Q: The target is a HEAT repeat domain-containing protein from Pseudomonas, possibly just one domain of it: MDANNPALDALIKVLKDKNEDPEVRVGAAVGLGHAGGPKALEALQAVLIHFSSSPAEIRAATAIAIGQLIGRETGDVTAAPRTQE

The starting antibody Fv, with heavy (HC) and light (LC) chains each numbered sequentially, is: VH: EVQLQESGPSLVKPSQTLSLTCSVTGDSIPFGFWSWIRKFPGNKLEYMGYIDYQGVTNYHPSLKSRISITRDTSKNQYYLQLNSVTTEDTATYYCARLSGKYWGQGTSVTVSS VL: DIVLTQSPATLSVTPGDSVSLSCRASQSVDTNLHWYQQKSHESPRLLIKYASNRMSGIPSRFSGSGSGTDFTLSINSVETEDFGMYFCQQLQDSPRTFGGGTKLEIK

A: Every structure and binding effect here is inferred by computation, not observed.

Q: What does mutating LC leucine 91 to isoleucine do?

A: Leu91 rests against target Pro55 and makes a backbone hydrogen bond with target Ala56. The mutant ranks about the same, so the reference, the best design so far, is still the start. Isoleucine loses the hydrogen bond but keeps Pro55, plausibly because it offers a similar nonpolar surface.

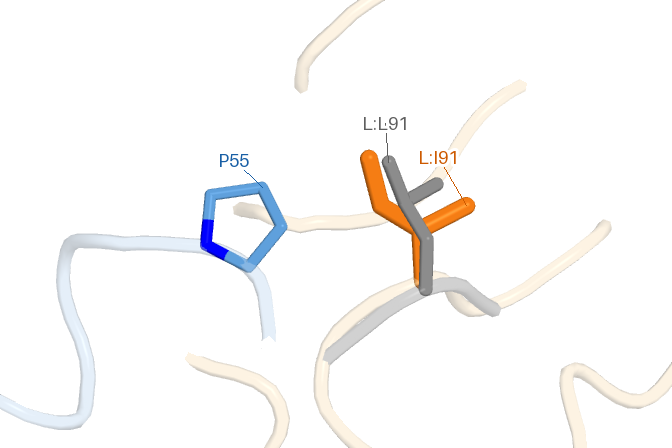
LC leucine 91 to isoleucine beside target Pro55, with the old side chain gray, the new orange and the target blue. Only one of the repeated predictions is pictured each time, with dashes for its possible hydrogen bonds; the text counts only contacts that most of the models share.

Q: And LC asparagine 53 to leucine?

A: Asn53 only grazes target Asn19. The ranking is essentially unchanged. Leucine brushes target Lys18 and Asn19, probably too lightly to matter.

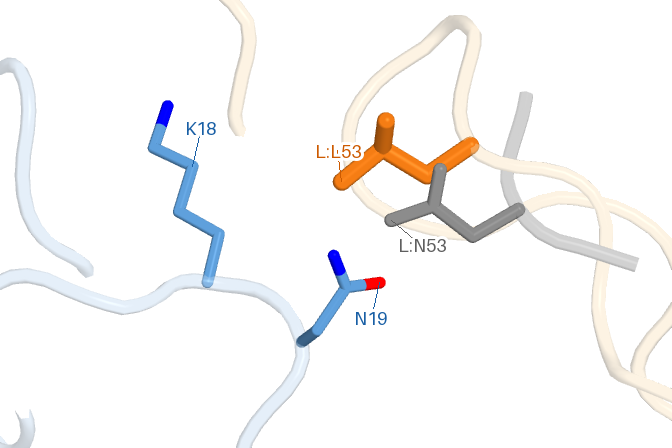
LC asparagine 53 to leucine, with target Lys18 and Asn19.

Q: What about LC arginine 96 to leucine?

A: Arg96 forms a salt bridge with target Glu57. This design ranks far worse, and its placement on the target is uncertain. Leucine cannot pair with a carboxylate, so Glu57 presumably loses a partner it needs.

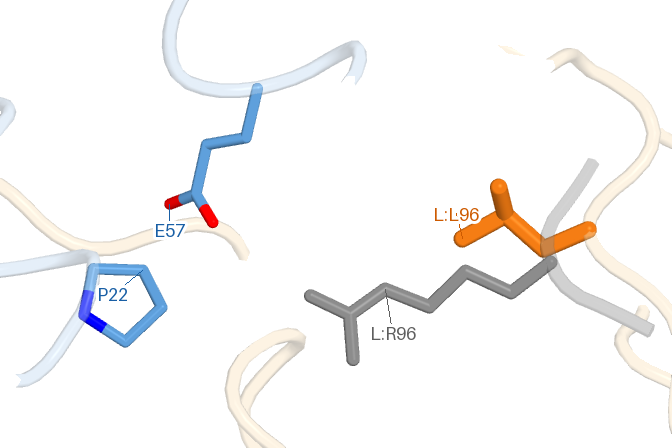
LC arginine 96 to leucine, with target Pro22 and Glu57.

Q: Suppose LC asparagine 53 to glutamine comes with LC leucine 91 to phenylalanine?

A: Asn53 skims target Asn19, while Leu91 meets target Pro55 and Ala56. The pair ranks level with the reference. Gln53 grazes Lys18 and Asn19, and Phe91 preserves leucine's contacts, suggesting room for a ring. HC Ser99 also reaches target Asp21 and LC Tyr50 hydrogen-bonds to target Arg25, without evident benefit.

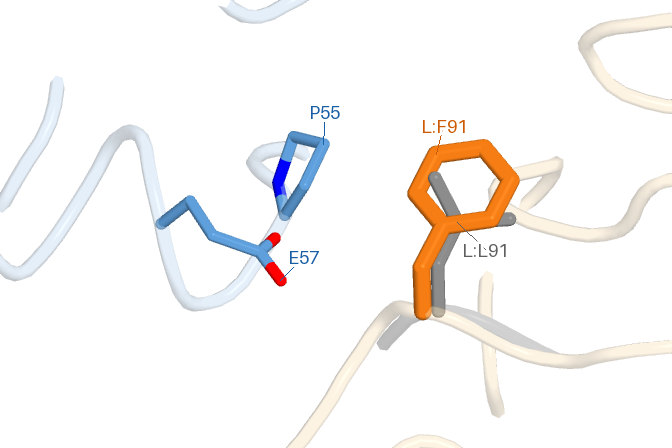
LC leucine 91 to phenylalanine, with target Pro55 and Glu57.

Q: How do HC tyrosine 50 to arginine and LC threonine 31 to aspartate fare together?

A: HC Tyr50 lies against target Glu57, and Thr31 hydrogen-bonds to target Lys18. Together they rank worse, with no dependable model of the complex. Each new charge looks complementary to its target neighbor, but may not fit where the old side chain does. Either mutation could be responsible.

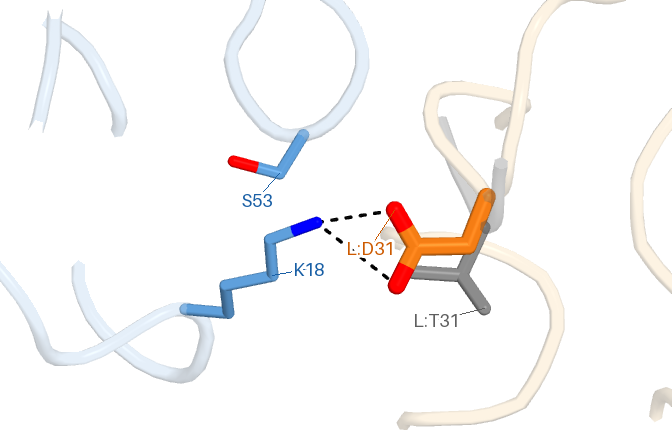
LC threonine 31 to aspartate, with target Lys18 and Ser53.

Q: Next, HC leucine 98 to proline with LC leucine 91 to histidine?

A: Leu98 contacts target Glu57, and Leu91 contacts target Pro55 and Ala56. The result ranks worse. His91 retains its contacts, but Pro98 scarcely reaches target Glu23 and Glu57. HC Phe33 shifts from Glu23 to Glu57, and HC Phe31 picks up target Gly27 and Val30. Proline may reshape the heavy chain's third loop, though histidine could contribute too.

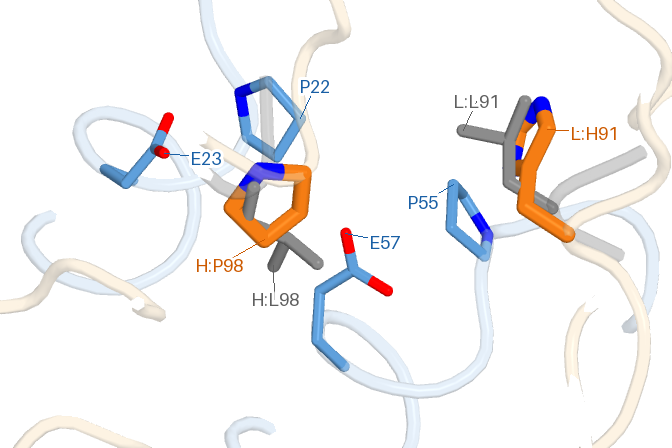
LC leucine 91 to histidine and HC leucine 98 to proline, with target Pro22, Glu23, Pro55 and Glu57.

Q: What follows from HC tyrosine 50 to alanine plus LC asparagine 32 to aspartate?

A: HC Tyr50 sits against target Glu57, and Asn32 against target Pro55. This combination ranks worse, and the binding arrangement cannot be predicted reliably. Removing the ring or placing a charge beside the nonpolar proline could each be costly.

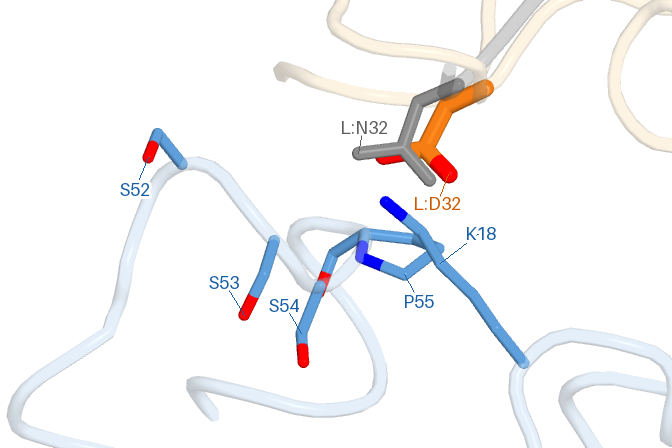
LC asparagine 32 to aspartate, with target Lys18, Ser52, Ser53, Ser54 and Pro55.

Q: And LC asparagine 53 to lysine?

A: The asparagine has only its glancing contact with target Asn19. The ranking holds steady. Lysine lies more fully against Asn19, yet with nonpolar, polar and charged replacements all tolerated, this position seems peripheral.

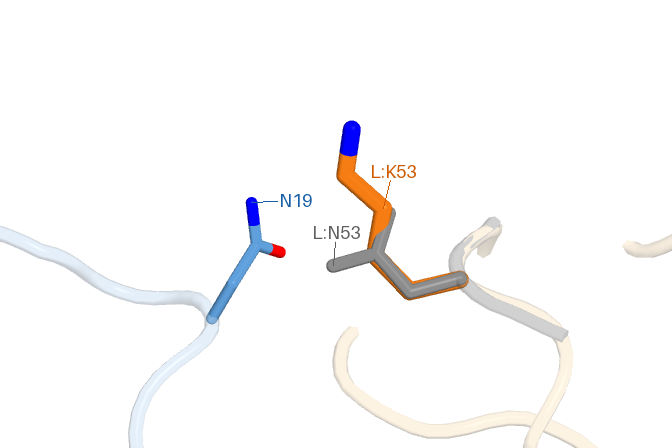
LC asparagine 53 to lysine, with target Asn19.

Q: What about LC tyrosine 50 to glutamine with LC serine 94 to arginine?

A: LC Tyr50 touches target Lys18 and Pro55, while Ser94 hardly reaches target Ala56. This design ranks better and becomes the reference. Gln50 keeps Lys18 but leaves Pro55, and Arg94 settles against Ala56. HC Leu98 gains target Pro22, and LC Asn53 closes on target Asn19. A long, positive side chain near target Glu57 may help, but this step cannot separate the mutations.

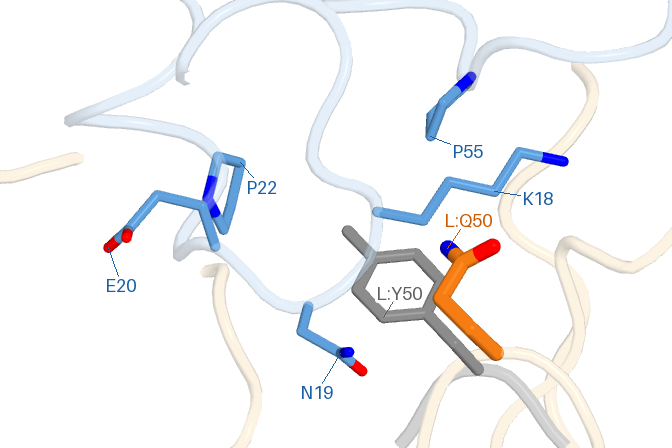
LC tyrosine 50 to glutamine, with target Lys18, Asn19, Glu20, Pro22 and Pro55.

Q: From there, HC leucine 98 to tyrosine and HC serine 99 to proline?

A: Leu98 now spans target Pro22 and Glu57, and Ser99 touches target Asp21 and Pro22. The double mutant ranks worse. Tyr98 keeps both partners, but Pro99 retains only Pro22. HC Lys101 no longer lies against Asp21, and HC Phe33 gives up target Glu23 for Glu57. Those losses may outweigh new HC Phe31 contacts with target Gly27 and Val30.

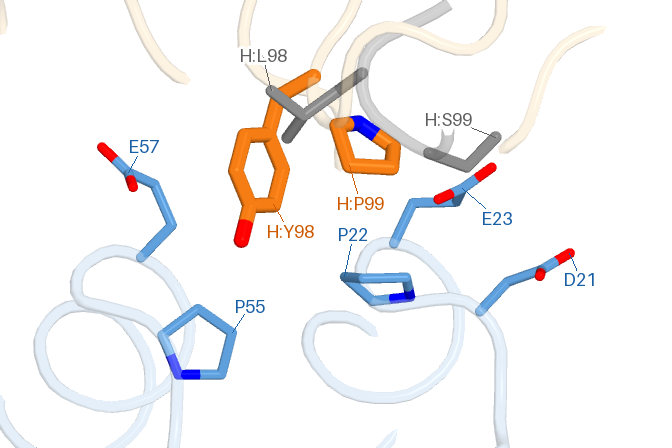
HC leucine 98 to tyrosine and serine 99 to proline, with target Asp21, Pro22, Glu23, Pro55 and Glu57.

Q: What if HC phenylalanine 33 to asparagine accompanies HC leucine 98 to asparagine?

A: Phe33 covers target Glu23 and Val26, with a backbone hydrogen bond to Glu23, while Leu98 contacts target Pro22 and Glu57. The design ranks far worse. Asn33 holds Glu23 but loses Val26, and Asn98 only hydrogen-bonds to Glu57. HC Ser99 leaves Pro22, and HC Lys101 loses its salt bridge with target Asp21. Small polar side chains probably cover this nonpolar patch poorly.

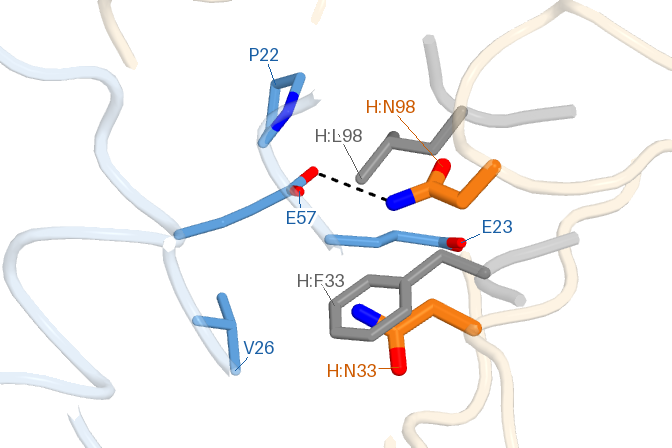
HC phenylalanine 33 and leucine 98 each to asparagine, with target Pro22, Glu23, Val26 and Glu57.

Q: How does LC leucine 91 to isoleucine do on the current reference?

A: Leu91 still has target Pro55 and the backbone bond to target Ala56. Here the mutation ranks better and is carried forward. Isoleucine keeps both contacts, while LC Asn53 eases away from target Asn19. The contacts do not explain the gain, but the contrast with the first step suggests that the surrounding residues matter.

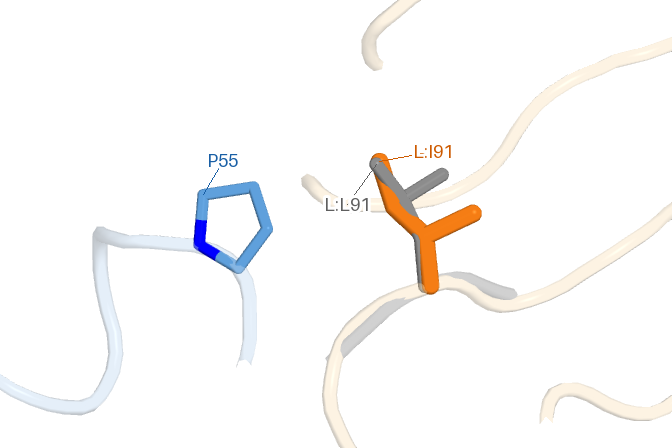
LC leucine 91 to isoleucine, with target Pro55.

Q: And LC isoleucine 91 to tyrosine with LC arginine 94 to serine?

A: Ile91 meets target Pro55 and Ala56, while Arg94 lies against Ala56 and forms a salt bridge with target Glu57. The pair ranks worse. Tyr91 keeps only Pro55, and Ser94 just skims Ala56. HC Tyr50 also loses a hydrogen bond to Glu57, and HC Ser99 loses target Pro22. Weaker pairing with Glu57 is a likely cause, though tyrosine may share the blame.

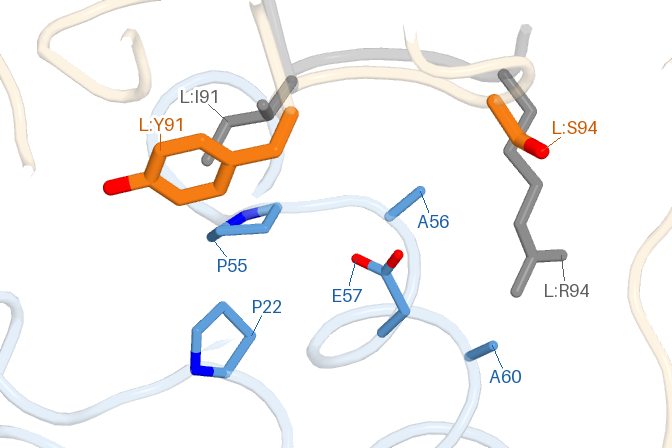
LC isoleucine 91 to tyrosine and arginine 94 to serine, with target Pro22, Pro55, Ala56, Glu57 and Ala60.

Q: What about HC leucine 98 to glycine plus LC aspartate 30 to threonine?

A: Leu98 reaches target Pro22 and Glu57, and Asp30 touches target Ser52 and Ser53. These rank far worse than the reference. Gly98 makes only a backbone hydrogen bond to target Glu23, and Thr30 retains only Ser53. HC Phe31 gains target Gly27 and HC Phe33 gains Glu57, apparently too little to compensate. Glycine may leave a gap, while threonine removes a negative charge near target Lys18.

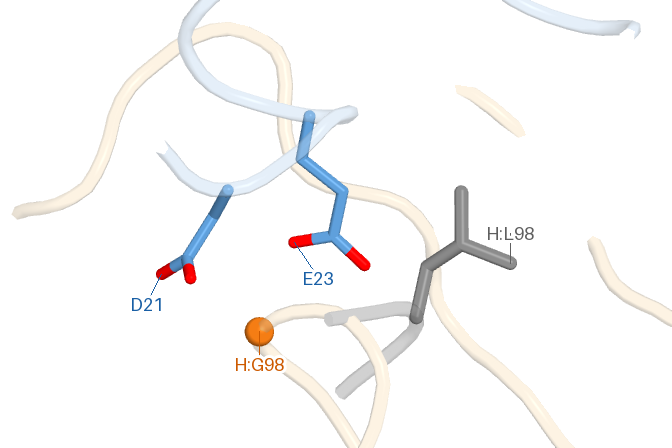
HC leucine 98 to glycine, the old binder overlaid on the new pose, with target Asp21 and Glu23.

Q: Then HC leucine 98 to phenylalanine with LC lysine 49 to glutamine?

A: Leu98 contacts target Pro22 and Glu57. Lys49, a framework residue, lies against target Asn19 and hydrogen-bonds to its backbone. This design ranks better and takes over as the reference. Both replacements preserve those contacts. LC Asn53 trades a hydrogen bond to Asn19 for packing, and LC Arg96 loses its Glu57 salt bridge, perhaps tolerable now that LC Arg94 supplies one. Phenylalanine may fill the space better, or glutamine may ease repulsion near target Lys18; neither is tested alone.

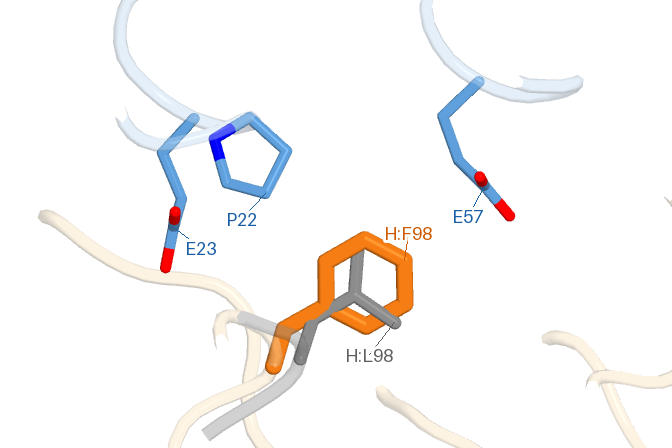
HC leucine 98 to phenylalanine, with target Pro22, Glu23 and Glu57.

Q: What does LC threonine 31 to isoleucine do?

A: Thr31 hydrogen-bonds to target Lys18. On its own, this mutation ranks far worse. Isoleucine only brushes Lys18, LC Asp30 and Gln50 lose their salt bridge and packing with that lysine, and LC Gln49 stops resting against target Asn19. Threonine's hydroxyl probably helps organize this whole cluster.

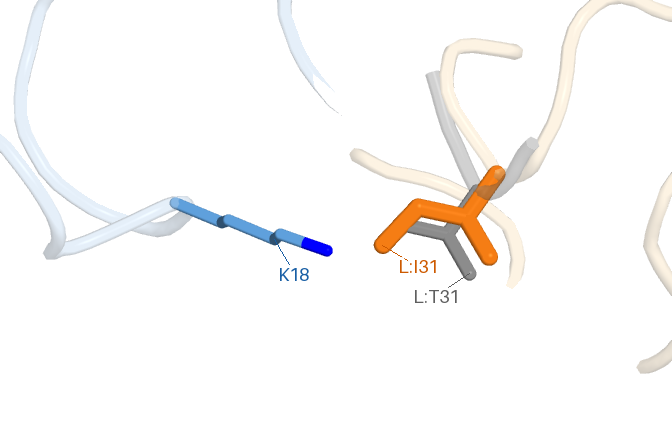
LC threonine 31 to isoleucine, with target Lys18.

Q: Which design is best overall?

A: The reference carrying HC Phe98 and LC Gln49, Gln50, Ile91 and Arg94 ranks far better than the start, with a confidently predicted interface: VH: EVQLQESGPSLVKPSQTLSLTCSVTGDSIPFGFWSWIRKFPGNKLEYMGYIDYQGVTNYHPSLKSRISITRDTSKNQYYLQLNSVTTEDTATYYCARFSGKYWGQGTSVTVSS VL: DIVLTQSPATLSVTPGDSVSLSCRASQSVDTNLHWYQQKSHESPRLLIQQASNRMSGIPSRFSGSGSGTDFTLSINSVETEDFGMYFCQQIQDRPRTFGGGTKLEIK

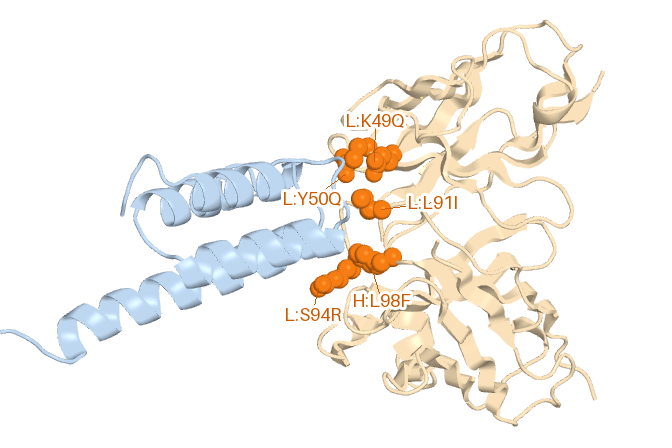
The final complex, with the target pale blue, the binder pale orange and side chains differing from the start as orange spheres.

Q: What does this target want from a binder?

A: The predictions favor opposite charges for its charged residues: LC Arg94 at target Glu57, supported by HC Tyr50, then HC Lys101 at Asp21, HC Arg97 at Glu23, LC Asp93 at Arg59 and LC Asp30 at Lys18. Some of these pairings rest on modelled contacts alone. The target's Lys18 also favors the hydroxyl of LC Thr31, and its Asn19 backbone takes a hydrogen bond from LC Gln49.

Between these, the predictions favor nonpolar cover: HC Phe33 on target Val26, HC Phe98 on Pro22 and LC Ile91 on Pro55. LC position 53 tolerates varied chemistry.

They argue most clearly against swapping LC Thr31 for a nonpolar residue, or doing so to LC Arg96 while it is Glu57's only salt-bridge partner. Less certainly, since these come in pairs, they disfavor replacing HC Tyr50, shrinking HC residues 33 or 98, and putting proline at HC 98 or 99.